The target is a bacterial cupin, possibly a single domain of the full protein.

Target sequence: MKKITVKRLEDEELCKRGIFSWPIWEKEVSKFSWIYSEEEACYIVDGKATVTPLDGQHAISVSSGDYVVFPAGLECIWEIHEAIKKHFNFE

Starting nanobody, numbered sequentially along the chain rather than by an antibody scheme: QVKLEESGGGLVQAGGSLRLSCAASGRTVSDYTFGWFRQTPGKERELVAAIARNPSKTHYADSVKGRFTISRDNAKSTVYLQMNSLKPEDTAVYYCAAQEYREAKIYWGPGTQVTVSS

A model of the two together, with the target as the first chain:
Amino acid sequence: MKKITVKRLEDEELCKRGIFSWPIWEKEVSKFSWIYSEEEACYIVDGKATVTPLDGQHAISVSSGDYVVFPAGLECIWEIHEAIKKHFNFE
Amino acid sequence: QVKLEESGGGLVQAGGSLRLSCAASGRTVSDYTFGWFRQTPGKERELVAAIARNPSKTHYADSVKGRFTISRDNAKSTVYLQMNSLKPEDTAVYYCAAQEYREAKIYWGPGTQVTVSS
């Protein structure tokens, strides 16, 4: 199974990893399907969403401050409850 | 927006090969990530293979690893699925899907039938 990981990083670690220089993605309240053709790491700056994997894993909630890694091959449904702003990176 | 059309499906004997093509029109392929999905009647659609904008980054369902290869030719706006060592359980309608990161939407082709006889 491909597992989504969520954790909270200290500010010092965020700076060390250069997360705030990663490109920004923003999306309004919406619901859409997504396929991860490669691993994506992201940091949620603002907003709230539920991500539901289609492979039987439990849905997760993501919100401001979360560091999230989506595995390659994951198919999921994003449901954005409050407009999302996130930094993202592949690798 | 992008329109997708699959081709290359058909009837083949077990152990045989087929190459599916997905022609993308309306935009260049280089901005999109692609996937091949398949569906049998009464079952949910399943991901078979995916390819990122970087064509060296690919993913395969366990059931097809080592037998199927996804590739892309950005100059021809075409994505391929080479299917080798076909089995009867590979019988399905195969769909091409495309997505561009900013659009938050998956575009689907109409599908092409692959039938593998024993």
């Amino acid at each position: 199974m491909k597992k989504i990981t969520v954790k909270r990083l200290e500010d010092e670690e965020l700076c060390k990893r250069g997360i705030f220089s990663w490109p920004i993605w923003e999306k309004e309240v919406s619901k859409f399907s997504w396929i991860y053709s490669e691993e994506e790491a992201c940091y949620i700056v603002d907003g709230k969403a539920t991500v539901t994997p289609l492979d039987g894993q439990h849905a997760i909630s993501v919100s401001s401050g979360d560091y999230v890694v989506f595995p390659a091959g994951l198919e999921c449904i994003w449901e954005i409850h409050e407009a999302i702003k996130k930094h993202f990176n592949f690798e | 927006q992008v329109k997708l059309e699959e081709s290359g499906g058909g009837l083949v004997q077990a152990g045989g090969s087929l190459r599916l093509s997905c022609a993308a029109s309306g935009r260049t392929v280089s901005d999109y990530t692609f996937g091949w999905f398949r569906q049998t009647p009464g079952k949910e659609r399943e991901l078979v293979a995916a390819i990122a904008r970087n064509p060296s980054k690919t993913h395969y369902a366990d059931s097809v690893k080592g037998r199927f290869t996804i590739s892309r030719d950005n100059a021809k706006s075409t994505v391929y699925l080479q299917m080798n060592s076909l089995k009867p359980e590979d019988t399905a309608v195969y769909y091409c899907a495309a997505q561009e990161y900013r659009e938050a939407k998956i575009y689907w082709g109409p599908g092409t039938q692959v039938t593998v006889s024993s």

Every structure and every effect on binding described here is computed, not measured.

The first round makes p.Ala52Ser/p.Lys105Pro/p.Ile106Val in the binder, and the variant ranks far lower than the starting design. In that design, Ala52 of CDR2 rests against the target's Glu38. In CDR3, Lys105 grazes the target's Trp34, and Ile106 lies along the strand formed by Ser33, Trp34 and Ile35. The variant cannot be placed reliably on the target, so there are no new contacts to compare. Valine offers less nonpolar surface and proline restricts the backbone, but the three substitutions cannot be judged separately.

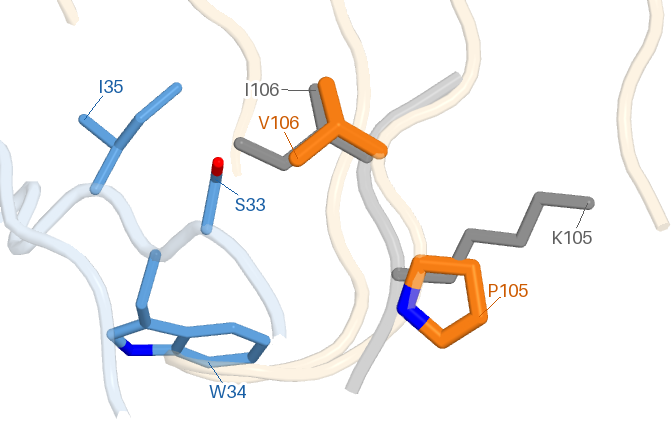
Binder substitutions p.Ile106Val/p.Lys105Pro laid onto the earlier design's pose near target Ser33, Trp34 and Ile35, with old side chains gray, new ones orange and target residues blue. In every panel, a dashed line is a polar contact in that particular model; a bond that most other predictions lack is treated as absent in the text.

Round 2 tries p.Ile51Leu/p.Lys57Ile/p.Lys105Gln and is predicted to bind far worse than the start. The binder's Ile51 and Lys105 make only glancing contact, with target Ser37 and Trp34 respectively, whereas its Lys57 lies against target Glu38 and forms a salt bridge with it. Isoleucine cannot pair with a carboxylate, which makes position 57 a plausible suspect. However, the variant has no dependable docked position, and the other substitutions may contribute.

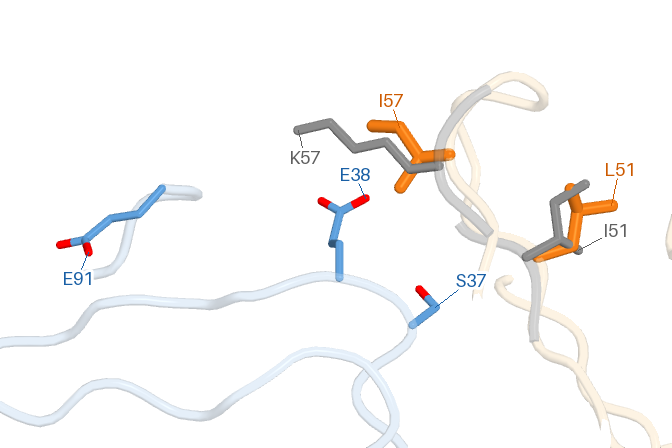
Binder substitutions p.Lys57Ile/p.Ile51Leu with target Ser37, Glu38 and Glu91.

In round 3, p.Thr33Asn in the binder's CDR1 ranks worse than the starting design. Threonine only brushes the target's Ser37, while asparagine presses against it and adds a hydrogen bond. An extra hydrogen bond need not be a net gain, because a polar group gives up its bonds to water to make it. The longer side chain may also be awkward to fit here.

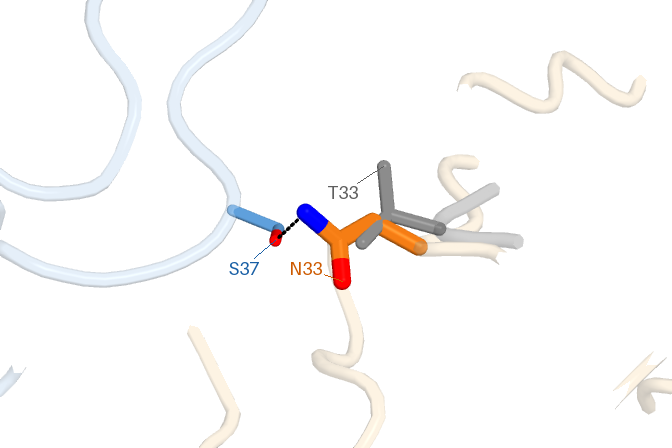
Binder substitution p.Thr33Asn beside target Ser37.

Round 4 combines p.Thr33Leu/p.Ala52Pro/p.Tyr101Ser, giving a far poorer predicted binder than the start. The original Tyr101, in CDR3, sits among the target's Trp25, Trp34, Glu40, Phe88 and Phe90. It hydrogen-bonds to Glu40 and Lys86 and, through its backbone, to Trp25. Serine is much too short to fill that largely aromatic pocket. Still, the variant also puts a larger residue near target Ser37 and a proline near Glu38, and with no trustworthy model of the complex the loss cannot be assigned to one site.

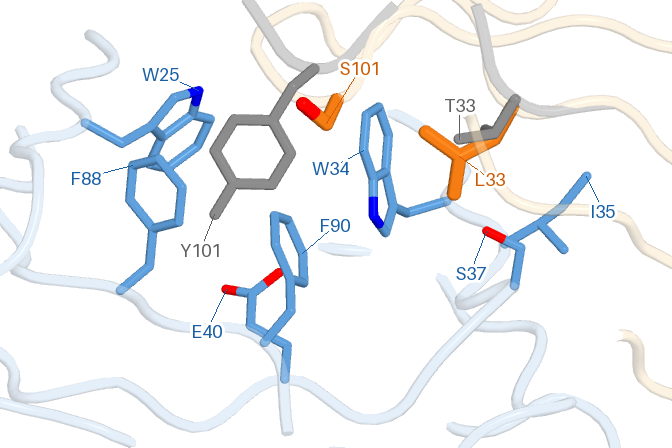
Binder substitutions p.Tyr101Ser/p.Thr33Leu laid onto the earlier design's pose, with target Trp25, Trp34, Ile35, Ser37, Glu40, Phe88 and Phe90.

With p.Tyr101Phe/p.Ala104Phe/p.Ile106Thr, round 5 is far inferior to the start by the score. Phenylalanine at binder position 101 keeps the ring but lacks the hydroxyl suited to target Glu40 and Lys86. Binder Ala104, which nestles against target Lys27 and Phe32, becomes much bulkier, and threonine makes position 106 more polar beside target Trp34 and Ile35. Any of these could matter, and the prediction settles on no clear binding mode. The starting design remains the best design so far.

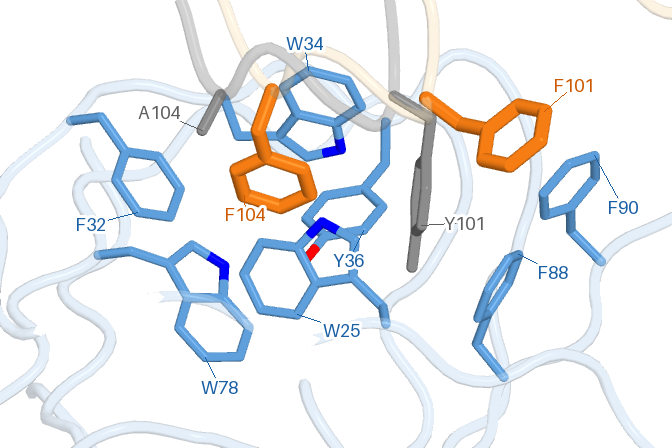
Binder substitutions p.Tyr101Phe/p.Ala104Phe among target Trp25, Phe32, Trp34, Tyr36, Trp78, Phe88 and Phe90.

Round 6 makes p.Thr33Ser, which ranks higher than the start and becomes the best design so far. Serine skims the target's Ser37 just as threonine does, so the contacts do not explain the gain. The substitution removes a methyl group and keeps the hydroxyl. Taken with the asparagine result, this suggests that binder position 33 benefits from taking up little room.

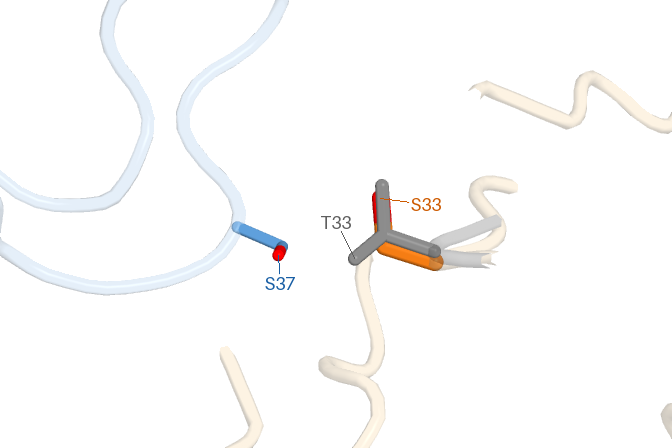
Binder substitution p.Thr33Ser beside target Ser37.

Round 7 adds p.His59Val in CDR2, is predicted to bind better still, and is carried forward. Both histidine and valine lie against the target's Ala72 and Gly73. These residues offer little side chain for polar pairing, so a compact nonpolar partner may suit them better than an imidazole ring. The surroundings also adjust. Binder Ala52 gains contact with target Ser37, and binder Lys57 hydrogen-bonds to the backbone of target Glu91. Meanwhile the binder's Leu47 loses contact with target Gly73, and its Ile106 with target Trp34.

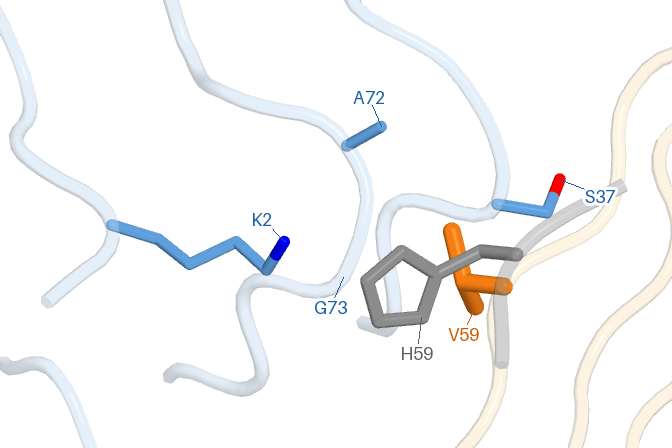
Binder substitution p.His59Val with target Lys2, Ser37, Ala72 and Gly73.

The substitution in round 8 is p.Tyr32Leu in CDR1. It is superior by the score and joins the best design so far. Neither tyrosine nor leucine has a lasting contact with the target, but new backbone hydrogen bonds appear in CDR3, from binder Arg102 to target Trp25 and from binder Glu103 to target Lys27. The effect is presumably indirect, with the smaller residue perhaps letting CDR3 settle against that target strand.

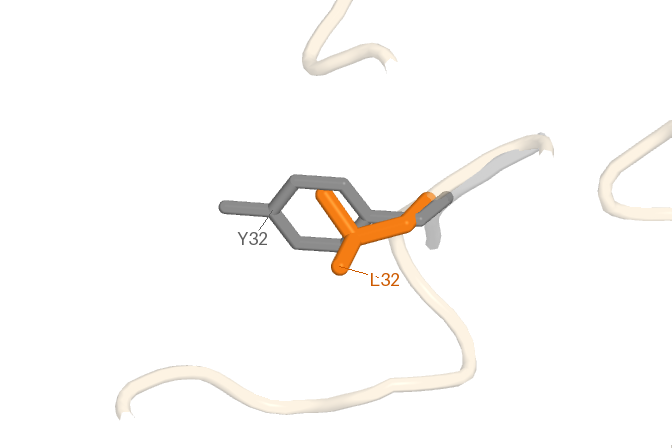
Binder substitution p.Tyr32Leu, with no target residue close enough to be drawn.

Round 9 tests p.Tyr101Arg, which ranks lower than the best design so far. Arginine keeps the backbone hydrogen bond to target Trp25, still lies against Trp25, Trp34, Phe88 and Phe90, and forms a salt bridge with Glu40. But it also brings a positive charge close to target Lys86, where tyrosine has a hydrogen bond. The backbone bonds from binder Arg102 and Glu103 disappear, although binder Ala104 gains contact with target Lys27. A pocket holding both an acid and a base seems better served by a neutral hydroxyl, which can both donate and accept hydrogen bonds. Tyrosine stays.

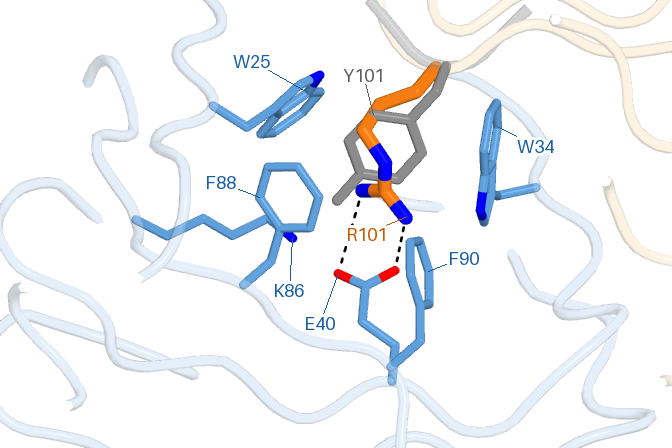
Binder substitution p.Tyr101Arg among target Trp25, Trp34, Glu40, Lys86, Phe88 and Phe90.

In round 10, p.Arg102Pro yields a poorer predicted binder and is set aside. The binder's backbone at this CDR3 position hydrogen-bonds to target Trp25 with either residue, which is possible because proline retains a carbonyl even though it has no amide hydrogen. The contacts do not account for the drop. Proline narrows the shapes a loop can adopt, so its effect may depend on the residues around it.

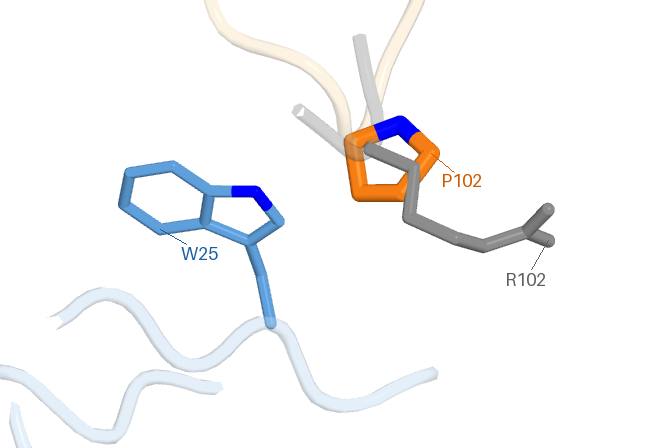
Binder substitution p.Arg102Pro beside target Trp25.

Round 11 introduces p.Ser33Arg and ranks far worse than the best design so far. The binder's serine makes only light contact with target Ser37, and with arginine no convincing complex is predicted. Because this is a lone substitution, the loss belongs to position 33. Although the target has acidic residues in this region, the likely reading is that there is too little space for a long, charged side chain.

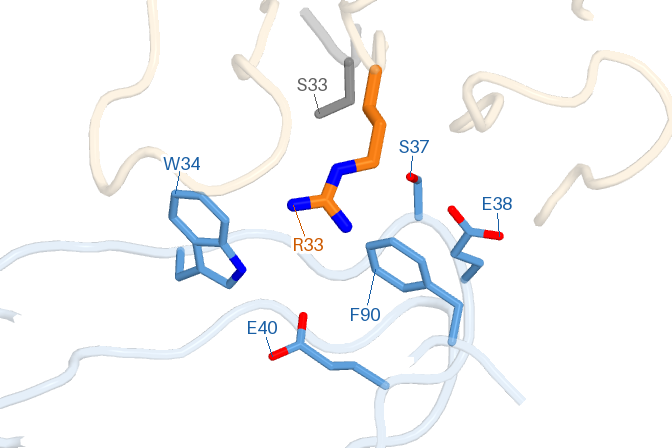
Binder substitution p.Ser33Arg with target Trp34, Ser37, Glu38, Glu40 and Phe90.

Round 12 brings together p.Val29Phe/p.Glu100Tyr/p.Arg102Pro. The variant is a better predicted binder, and all three substitutions pass into the best design so far. Binder position 29 has no persistent target contact before or after, position 100 still only grazes target Trp34, and position 102 keeps its backbone bond to target Trp25. With the contacts unchanged, the gain may come from how the loops are supported within the binder. Proline alone ranks lower in round 10, so at least one of the new aromatic residues matters, though this round cannot say which.

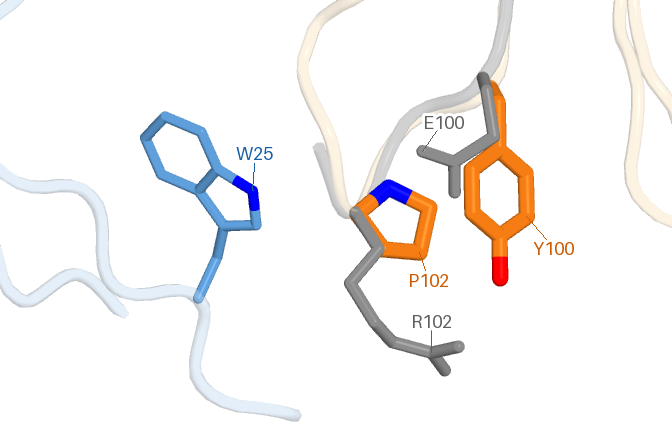
Binder substitutions p.Arg102Pro/p.Glu100Tyr with target Trp25.

Round 13 makes p.Tyr100Met, and the result is far inferior by the score. Methionine brushes target Trp34 much as tyrosine does, and the differences lie elsewhere. Binder Tyr101 and Glu103 lose their backbone bonds to target Trp25 and Lys27, and framework Leu47 loses contact with target Ile35, while binder Ala104 moves against target Lys27. This suggests that Tyr100 helps hold CDR3 in register in a way that flexible methionine does not. It is retained.

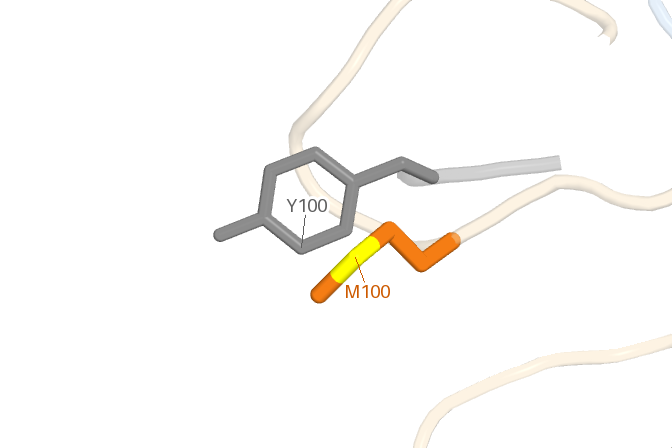
Binder substitution p.Tyr100Met, with no target residue close enough to be drawn.

In round 14, p.Pro102Arg restores the original residue and is predicted to bind far worse than the best design so far. Arginine loses the backbone bond to target Trp25 and makes no stable contact in its place. The binder also loses the bond from Glu103 to target Lys27, and the contacts of Tyr101 with target Trp34 and of Leu47 with target Ile35. A salt bridge from binder Lys57 to target Glu38 and contact between binder Ala104 and target Lys27 do not compensate. Arginine is thus preferred in round 10, but proline is preferred once Phe29 and Tyr100 are present, perhaps because it steadies a loop shape they favor. Pro102 stays.

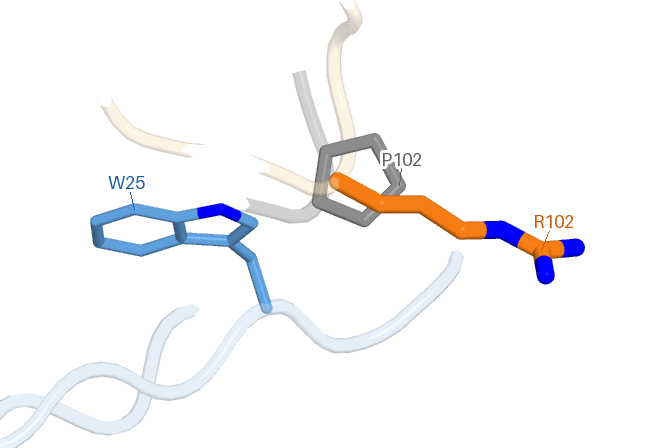
Binder substitution p.Pro102Arg beside target Trp25.

Round 15, p.Thr58Arg in CDR2, ranks about level with the best design so far and is not adopted. Both residues make only marginal contact with target Ser37. That so large a change in size and charge has so little effect suggests that this binder side chain points mostly toward solvent.

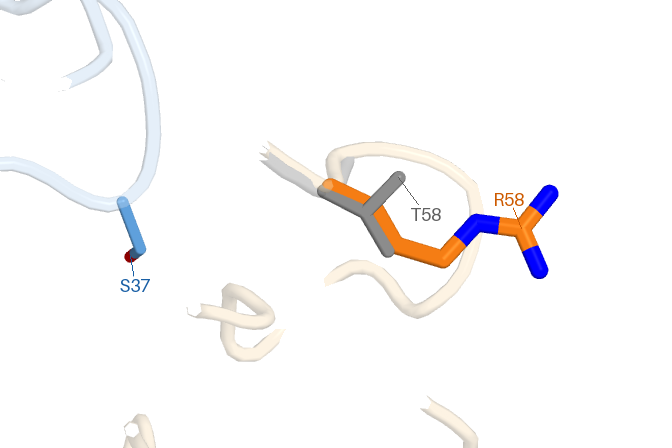
Binder substitution p.Thr58Arg near target Ser37.

Round 16 applies p.Ser33Lys/p.Tyr100Phe/p.Tyr101Arg and ranks far lower than the best design so far. Binder Lys33 reaches past target Ser37 to Trp34 and Ile35 but touches them all only lightly, and Phe100 grazes target Trp34 as before. Arg101 again forms a salt bridge with target Glu40 while sitting close to the like charge of Lys86, and it lacks tyrosine's contact with Phe90. The backbone bonds from binder Pro102 and Glu103 are lost, as is the contact of Leu47 with target Ile35, while Ala104 gains contact with target Lys27. The outcome fits the earlier single substitutions at positions 33 and 101, but it does not show whether Tyr100 needs its hydroxyl.

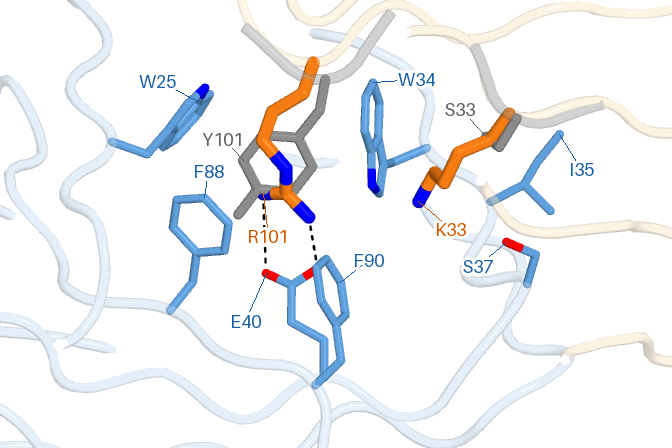
Binder substitutions p.Tyr101Arg/p.Ser33Lys with target Trp25, Trp34, Ile35, Ser37, Glu40, Phe88 and Phe90.

In round 17, p.Ile106Pro makes a far poorer predicted binder and is discarded. The binder's isoleucine lies against target Ser33 and Ile35, whereas proline retains just a faint contact with Ser33. Further along CDR3, Pro102 loses its backbone bond to target Trp25. Proline probably both removes useful nonpolar surface and distorts the loop.

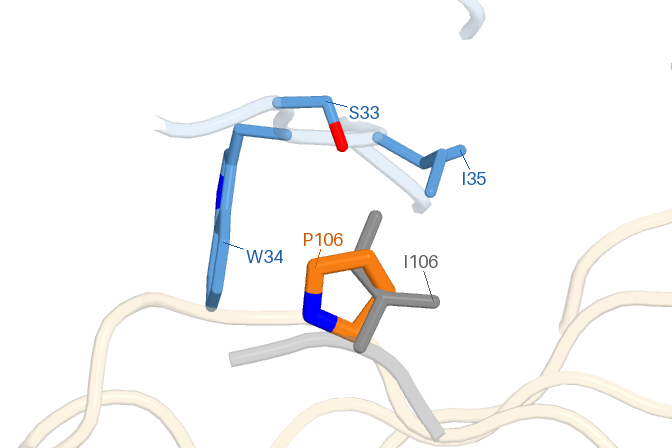
Binder substitution p.Ile106Pro along target Ser33, Trp34 and Ile35.

Round 18 makes p.Ala52Val, which ranks far worse than the best design so far and is not kept. Valine meets the same target residues as alanine, Ser37 and Glu38, but binder Lys57 loses contact with Glu38 and binder Pro102 loses its bond to target Trp25. The branched side chain may be too large for a close fit against this target loop, nudging the binder out of position.

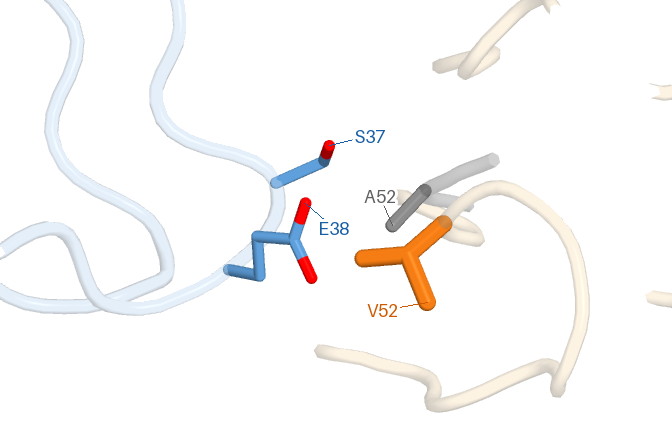
Binder substitution p.Ala52Val against target Ser37 and Glu38.

The best design overall is the one from round 12, carrying p.Val29Phe/p.Tyr32Leu/p.Thr33Ser/p.His59Val/p.Glu100Tyr/p.Arg102Pro. It is predicted to bind far better than the start, and its interface is modelled with confidence.

Final sequence: QVKLEESGGGLVQAGGSLRLSCAASGRTFSDLSFGWFRQTPGKERELVAAIARNPSKTVYADSVKGRFTISRDNAKSTVYLQMNSLKPEDTAVYYCAAQYYPEAKIYWGPGTQVTVSS

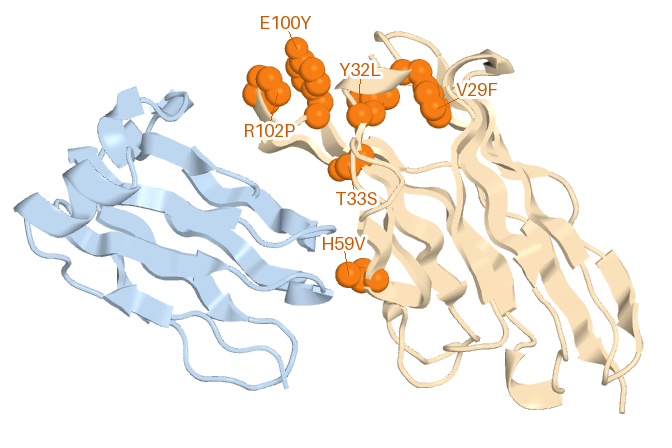
The whole final complex, with the target pale blue, the binder pale orange and the side chains that differ from the start shown as orange spheres.

The predictions favor a binder whose CDR3 places Tyr101 among the target's Trp25, Trp34, Phe88 and Phe90, with a neutral hydroxyl for Glu40 and Lys86. The backbone of binder residues 101 to 103 bonds to target Trp25 and Lys27, and Ala104 rests on target Phe32. Leu32, and the combination of Phe29, Tyr100 and Pro102, appear to support this arrangement, with proline favored only in that setting.

Along the neighboring target strand, the preferred design covers Ile35 with nonpolar Ile106 and framework Phe37 and Leu47, while the binder's Gln99 hydrogen-bonds to that residue's backbone. Of these, only position 106 is varied, so the others are supported by the modelled structure alone. Around the target's Ser37 and Glu38, the predictions favor small binder residues, Ser33 and Ala52, with Ala50 and Lys57 retained alongside. Against target Ala72 and Gly73 they favor compact, nonpolar Val59.

They disfavor added bulk at binder positions 33 and 52, arginine at 101 next to the target's Lys86, methionine at 100 and proline at 106. A new hydrogen bond or salt bridge is not enough to earn a higher rank here, and the favored designs preserve the close fit and the backbone pairing of CDR3.